# Designing a minibinder against a ubiquinone methyltransferase

The target was 2-polyprenyl-6-hydroxyphenyl methylase/3-demethylubiquinone-9 3-methyltransferase, or possibly one domain of it. The site spanned several strands, a neighbouring helical region and the loops around them.

Target sequence: MISKNTICLWYDGTALDAATFYAQTFPDSDVGTVLRAPGDYPAGKQGDVLTVEFTVMGIPCLGLNGGSGVKHNEAFSFQVATDDQAETDRLWNAIVGNGGQENVCGWCKDKWGLSWQITPRVLTAAIANPDPAAAKRAFDAMMGMGKIDIAAIEAALKG

Starting minibinder, 63 residues: SLSPKETWELLTPKQKMQTIAGMHIMAAAGLQLGSEEAFEYGFERFMDWWDRLARKVEEEARR

Predicted starting complex, target first:
Amino acid sequence: MISKNTICLWYDGTALDAATFYAQTFPDSDVGTVLRAPGDYPAGKQGDVLTVEFTVMGIPCLGLNGGSGVKHNEAFSFQVATDDQAETDRLWNAIVGNGGQENVCGWCKDKWGLSWQITPRVLTAAIANPDPAAAKRAFDAMMGMGKIDIAAIEAALKG
Amino acid sequence: SLSPKETWELLTPKQKMQTIAGMHIMAAAGLQLGSEEAFEYGFERFMDWWDRLARKVEEEARR
């Protein structure tokens, strides 16, 4: 049964490559139906991959090979919680190391320009700490990071 | 003093991204911890940082 709600993501011919990468990188993520163009269209030719159904951590998505005229930006992102440094490192390094790009405060872009927030639960708990001085130290430590360093967040909490 | 919009226009690309990320971590505290109190604490941390940034940027612009 097709979900009533699907996240549609635009790609320049690379939707299957992207979906395959996400399925290999994130838990509960799979590539589904691939449909090819039945004839020539503005961004491609008959027989080219046109759409790719996939899931990212249980979220239904559709990759559409719409061409080079639209690019991803920070107005949309996946926010992925992590439970330890090993999980944080694995996801961050997989995204950045596969042609992606670091950004600040746990943000990065994948090879196709889509934004990901790799956000350890320790960090979200730290900035909500009821001791305002401790929370401020953790928040300020985060502001100097790319990939989040949990030990540094925990050290900032302690002072 | 500068309005928030005026402050935003003076930020470097890195500072803009830090502002975006700071607002998202504030929102994540409320969402992931499931409490209005956690949201309020996160908001206070973001606003403290934003106020310090805005003050720094305004002082630099007035030089």

All structures and outcomes here were computed, and none was checked by experiment. The starting binder could not be placed on the target with confidence. Each design was made from the best design so far and compared with it.

## Helices 2 and 3 against the target's helical region

In silico, the Tyr41Arg variant's affinity improved over the starting design. The binder now had a defined pose, in which Arg41 on its helix 3 hydrogen-bonded to the backbone of target Ala128 and lay against Ala128 and Pro130. Arginine's long reach and hydrogen-bond donors plausibly suited this exposed helix end. Arg41 was carried forward.

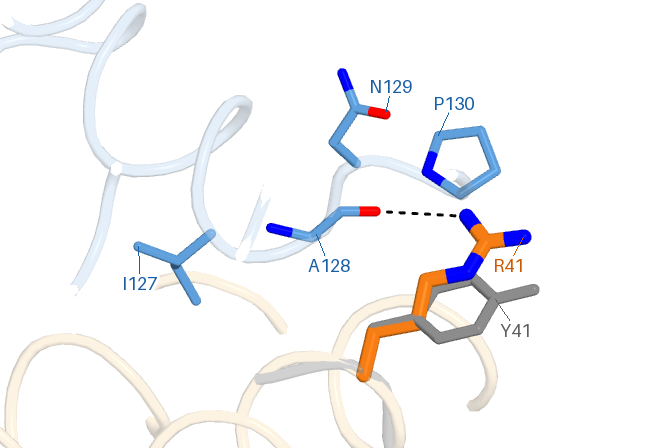
Tyr41Arg beside target Ala128 and Pro130, with the old side chain in gray, the new one in orange and target residues in blue. These views use one predicted model apiece and draw its polar contacts as dashes; the discussion ignores those that don't recur across predictions.

For Lys14Arg, Ala29Gln and Gln32Glu together, the predicted interface was far worse than that of the best design so far. On binder helix 2, Lys14 had rested on target Val104, Ala29 had met Ile127, and Gln32 had hydrogen-bonded to Thr124. The variant had no reliable pose. A larger polar group against Ile127 may have been costly, but no single substitution could be blamed, and all were dropped.

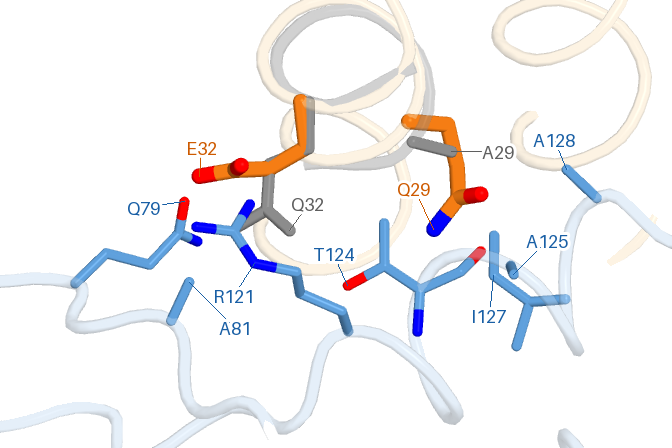
Gln32Glu and Ala29Gln, laid onto the earlier pose, near target Arg121, Thr124 and Ile127.

Introducing Gly22Leu and Arg45Tyr gave essentially no shift in predicted binding. On helix 2, Gly22 had only grazed target Phe139 and Met143, whereas leucine packed against Met143. On helix 3, Tyr45 kept arginine's contacts with target Ala135, Lys136 and Phe139 and added Ile127. However, binder Met17, Ile25 and Gln32 lost packing against target Val104, Met142 and Thr124, respectively, which may have cancelled the gains. Neither substitution was kept.

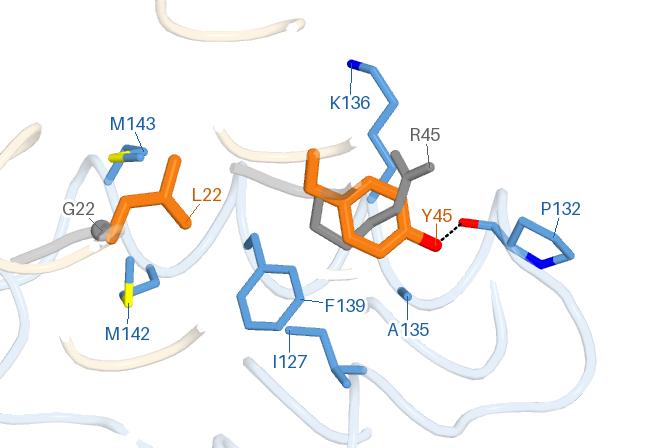
Arg45Tyr and Gly22Leu with target Ile127, Ala135, Lys136, Phe139 and Met143.

Under Ala29Phe, Leu31Gln and Arg45Leu, the modelled affinity moved downward. Binder Ala29 had sat against target Ile127, Leu31 had brushed Gln79, and Arg45 had covered Ala135, Lys136 and Phe139. The new pose was too uncertain to interpret. A phenyl ring might not have fitted where alanine's methyl did, although the other substitutions could also have contributed. The set was discarded.

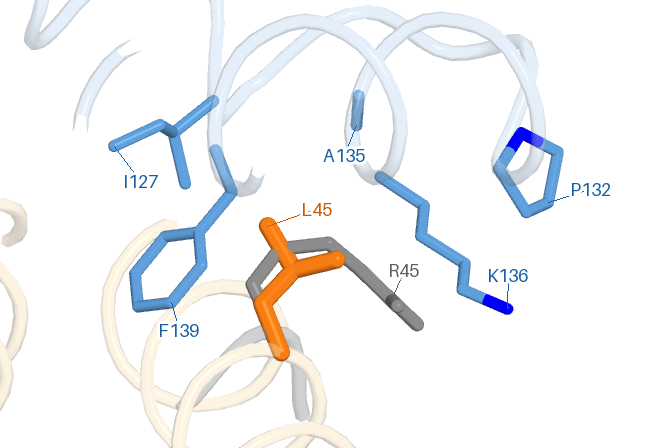
Arg45Leu near target Ala135, Lys136 and Phe139.

## The contact face of helix 2

The Ala21Met variant's computed affinity declined relative to the best design so far. Binder Ala21 had nestled against target Cys105 and Trp107, and with methionine there was no dependable pose. An alanine that already touches the target often marks a close approach, so the longer side chain probably lacked room. Alanine stayed.

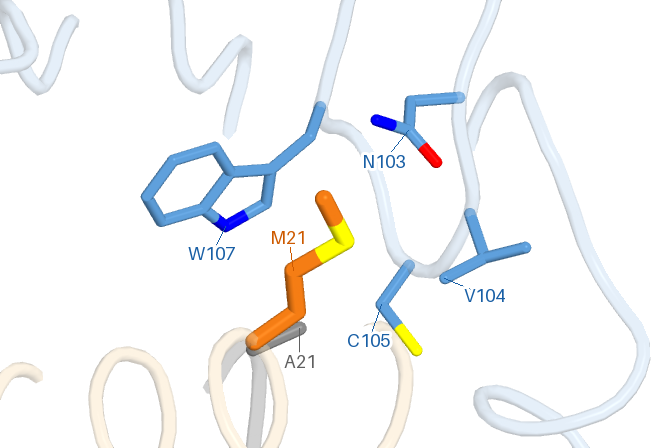
Ala21Met beside target Cys105 and Trp107.

With Ala29Asp, the modelled interface came out far worse. Alanine's methyl had contacted target Ile127, while the aspartate variant could not be placed reliably. Putting a carboxylate against a hydrocarbon costs it water without offering a partner. The earlier glutamine and phenylalanine designs also fitted a preference for a small nonpolar residue here, though both carried other substitutions. Ala29 was retained.

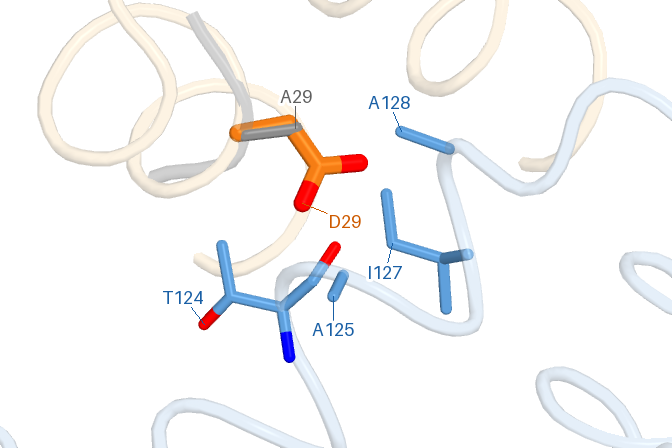
Ala29Asp, laid onto the earlier pose, near target Thr124 and Ile127.

Introducing Gln18Asn brought a decline in predicted binding. Binder Gln18 had packed against target Val104 and Met143 and hydrogen-bonded to the Met143 backbone. Asparagine carries the same amide on a chain one methylene shorter, so it may have fallen short of that backbone, but there was no trustworthy pose to confirm this. Gln18 remained.

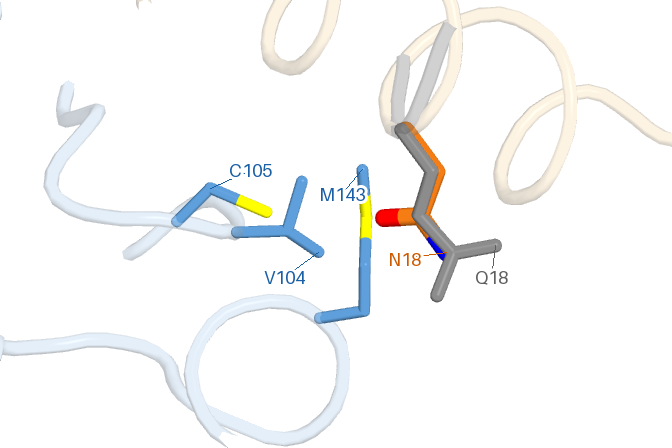
Gln18Asn with target Val104, Cys105 and Met143.

## Helix 1 and the middle of helix 3

Under Lys5Arg, the binder's predicted affinity moved upward. Position 5 lay on helix 1, and neither lysine nor arginine made lasting contact with the target, so the contacts did not explain the gain. Arg5 was carried forward.

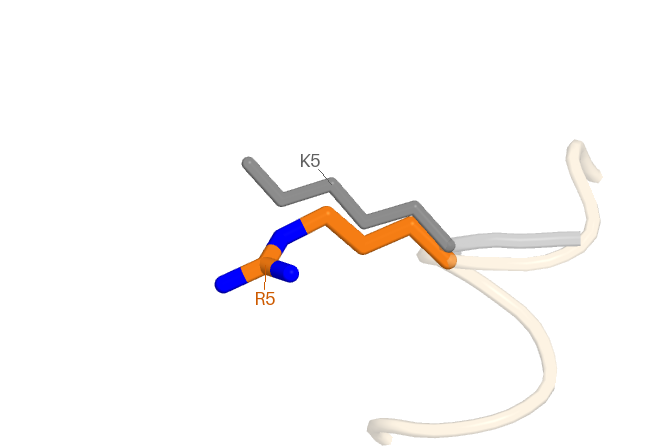
Lys5Arg, with no target residue close enough to be drawn.

In silico, Arg45Val improved affinity over the best design so far. Arg45 had touched target Ala135 and Phe139, and valine packed against both as well as Lys136. Nearby, binder Asp48 gained a salt bridge to Lys136, and binder Arg52 no longer held its positive charge close to that lysine. A compact, neutral side chain may have let Lys136 find a better partner. The earlier tyrosine and leucine were also neutral, but were larger and came with other substitutions. Val45 was kept.

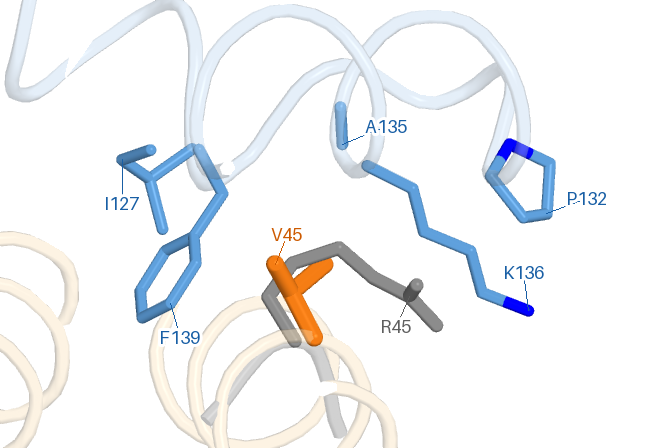
Arg45Val beside target Ala135, Lys136 and Phe139.

## The target's strands and the adjoining hydrophobic patch

The interface for His24Leu was predicted to be worse than that of the best design so far. On binder helix 2, His24 had contacted both Trp107 and Gln117 on the target's strands. Leucine kept only Trp107, suggesting that a purely hydrocarbon side chain served the aromatic ring but offered little to the polar glutamine. It was not kept.

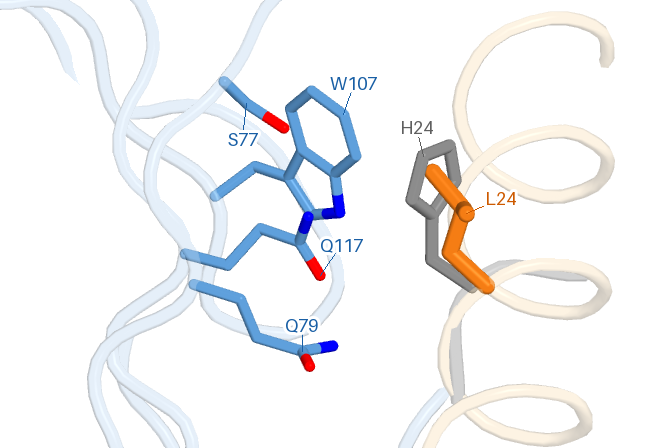
His24Leu near target Gln79, Trp107 and Gln117.

Introducing His24Asn with Gly42Ala gave an improvement in modelled binding. Asn24 preserved the packing against target Trp107 and Gln117, added a hydrogen bond to Gln117, and used its own backbone to bond to Gln79. On helix 3, Ala42 rested on target Ile127, which glycine had hardly reached. Better polar pairing and an extra methyl were both plausible contributors, and their effects could not be separated. Both were carried forward.

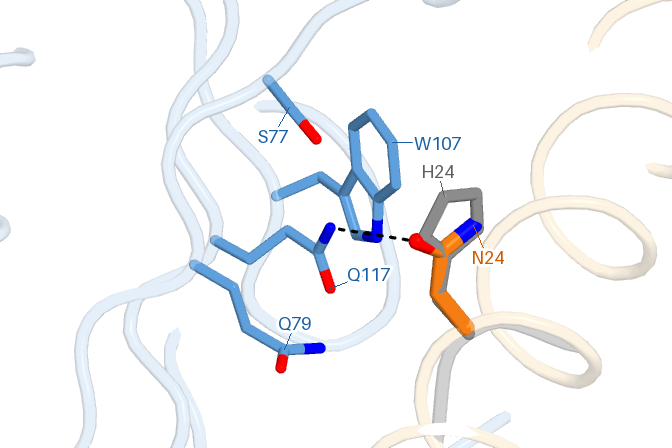
His24Asn with target Ser77, Gln79, Trp107 and Gln117.

Under the reversion Val45Arg, computed affinity moved downward. Arginine touched target Ala135, Lys136 and Phe139 just as valine had, and binder Leu33 gained contact with target Ala125. However, binder Asp48 lost its salt bridge to Lys136, and binder Arg52 again sat near that like charge. This mirrored the forward substitution and supported the idea that position 45 acted through neighbouring charges. Val45 stayed.

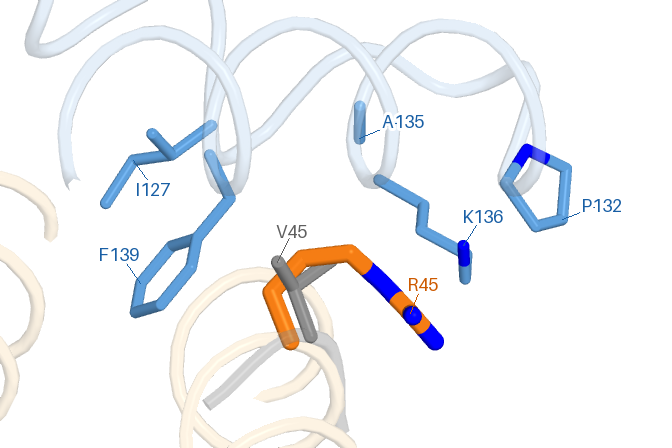
Val45Arg near target Ala135, Lys136 and Phe139.

The Ile25Tyr variant's predicted affinity declined. From helix 2, Ile25 had fitted among target Leu123, Thr124, Ile127, Phe139 and Met142. Tyrosine kept Leu123 and Met142 but traded the others for Cys105, Gln117 and Thr119, with a hydrogen bond to the Cys105 backbone. Binder Asn24 also lost its bond to target Gln79. The new contacts apparently did not repay the lost fit, and Ile25 was retained.

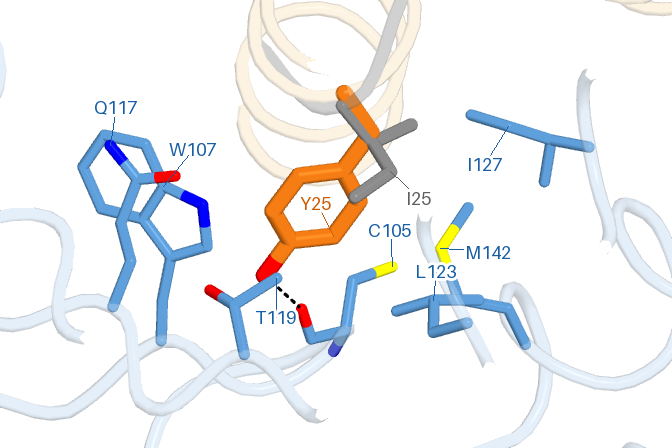
Ile25Tyr among target Cys105, Gln117, Thr119, Leu123 and Met142.

For Val45Ile with Arg52Phe, the computed interface was far worse. Ile45 met the same target residues as valine. Further along helix 3, Arg52 had formed a salt bridge with target Asp140, whereas phenylalanine found no stable partner. Binder Gln32 gained a bond to the target's Arg121 backbone, but Asn24 lost its bond to target Gln79, and binder Arg41 and Phe46 lost packing against Ala128 and Phe139, respectively. The missing salt bridge was a reasonable suspect, though isoleucine's extra bulk could not be excluded. Both were dropped.

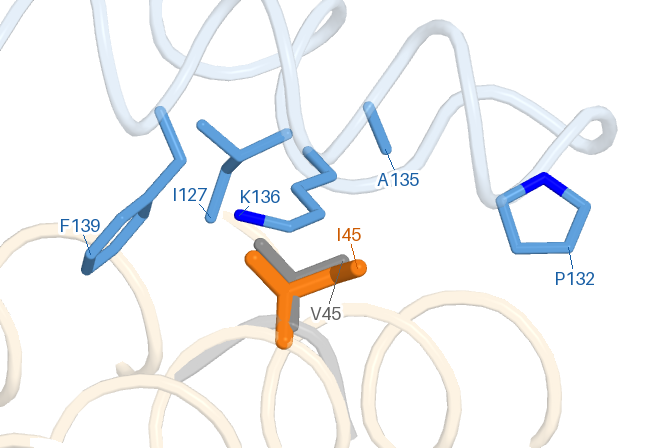
Val45Ile beside target Ala135, Lys136 and Phe139.

Introducing Ile20Tyr and Trp49Met produced a large decline in predicted binding. On helix 2, Ile20 had leaned on target Trp107, while tyrosine made no persistent contact. On helix 3, Met49 still reached target Phe139 and Met143, though with a smaller side chain than tryptophan. Binder Gln32 picked up target Arg121, and Asn24 lost its bond to Gln79. Poorer hydrophobic coverage at either position could have been responsible, and neither substitution was kept.

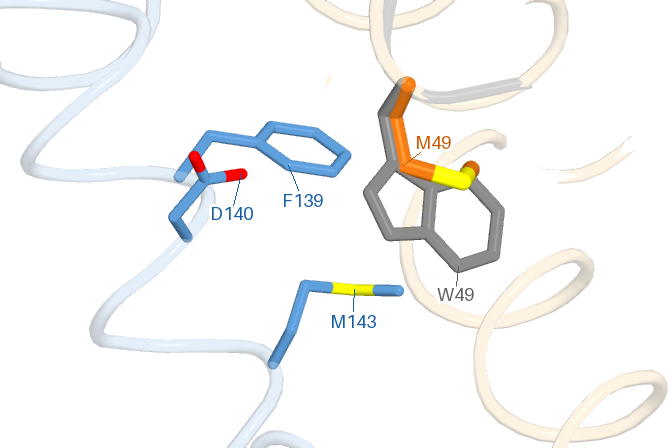
Trp49Met with target Phe139, Asp140 and Met143.

## The rim and centre of the interface

Under Gln32Asn, the modelled affinity moved sharply downward. Both side chains packed against target Thr124 from helix 2, so the contacts did not account for so large a loss from shortening the residue. Gln32 stayed.

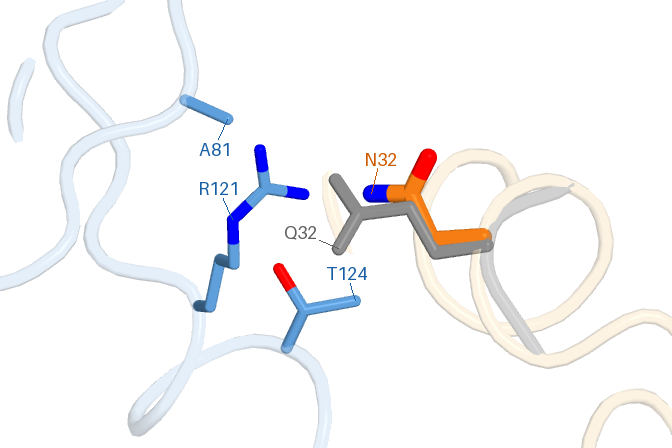
Gln32Asn near target Ala81, Arg121 and Thr124.

In silico, the design combining Leu31Arg, Glu44Asp and Asp51Asn improved in affinity over the best design so far. Position 31 on helix 2 and positions 44 and 51 on helix 3 had no sustained target contact before or after. Binder Gln32, however, now packed against target Arg121 and hydrogen-bonded to its backbone. The benefit may have been indirect, although that bond had also appeared in poorer designs. All three substitutions were carried forward, with none individually credited.

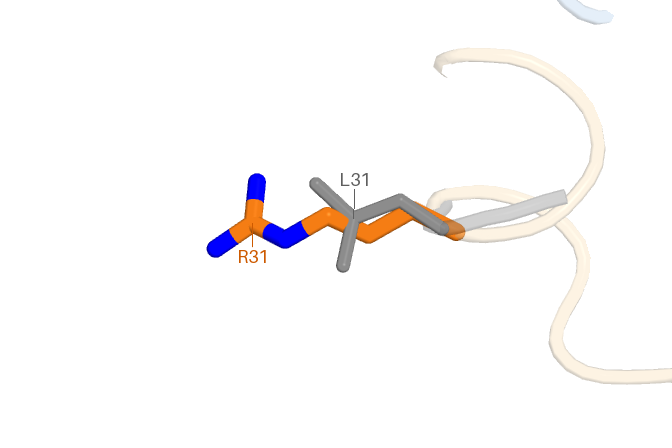
Leu31Arg, with no target residue near enough to be drawn.

The predicted interface for Ile25Ala was worse than that of the best design so far. Isoleucine had touched target Leu123, Thr124, Ile127, Phe139 and Met142, but alanine reached only Met142. Together with the tyrosine result, this suggested a pocket suited to a medium-sized aliphatic side chain. Ile25 was retained.

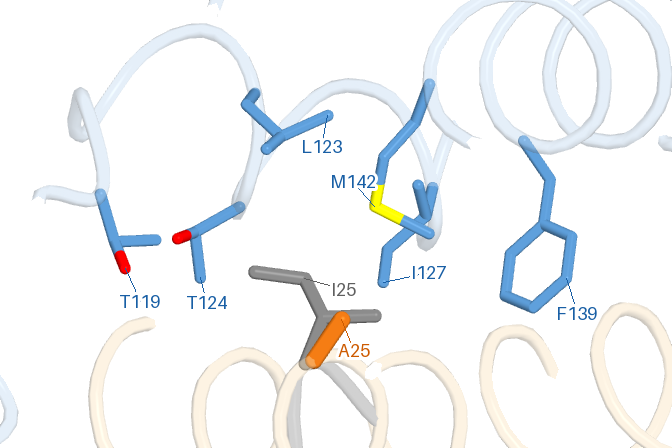
Ile25Ala among target Leu123, Thr124, Ile127, Phe139 and Met142.

## The whole interface

The best design overall carried Lys5Arg, His24Asn, Leu31Arg, Tyr41Arg, Gly42Ala, Glu44Asp, Arg45Val and Asp51Asn. It was predicted to bind far better than the start, with a confidently modelled interface formed by helices 2 and 3.

Final sequence: SLSPRETWELLTPKQKMQTIAGMNIMAAAGRQLGSEEAFERAFDVFMDWWNRLARKVEEEARR

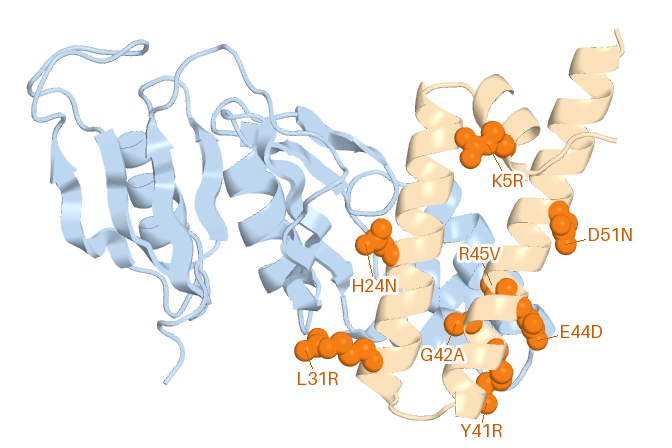
The final complex, with the target in pale blue, the binder in pale orange and side chains that differ from the start as orange spheres.

The predictions favored a closely fitted hydrophobic centre. Binder Ile25 filled the pocket around target Leu123, Ile127 and Met142. Binder Met17, Ile20 and Ala21 covered target Trp107, the aromatic Phe46 and Trp49 met target Phe139, and the small Ala29 and Ala42 sat against target Ile127.

Around that centre, they favored polar side chains that reached a partner. Binder Gln18, Gln32 and Arg41 bonded to the target backbone at Met143, Arg121 and Ala128, respectively, and binder Asn24 paired with Gln117 and Gln79. With a compact valine at 45, binder Asp48 formed a salt bridge to target Lys136, alongside that from binder Arg52 to Asp140.

In the binder, the predictions argued against bulk at 21, a charged or probably any larger residue at 29, shortening Gln18 or Gln32, leucine at 24, a much larger or smaller side chain at 25, and arginine at 45 beside the target's Lys136.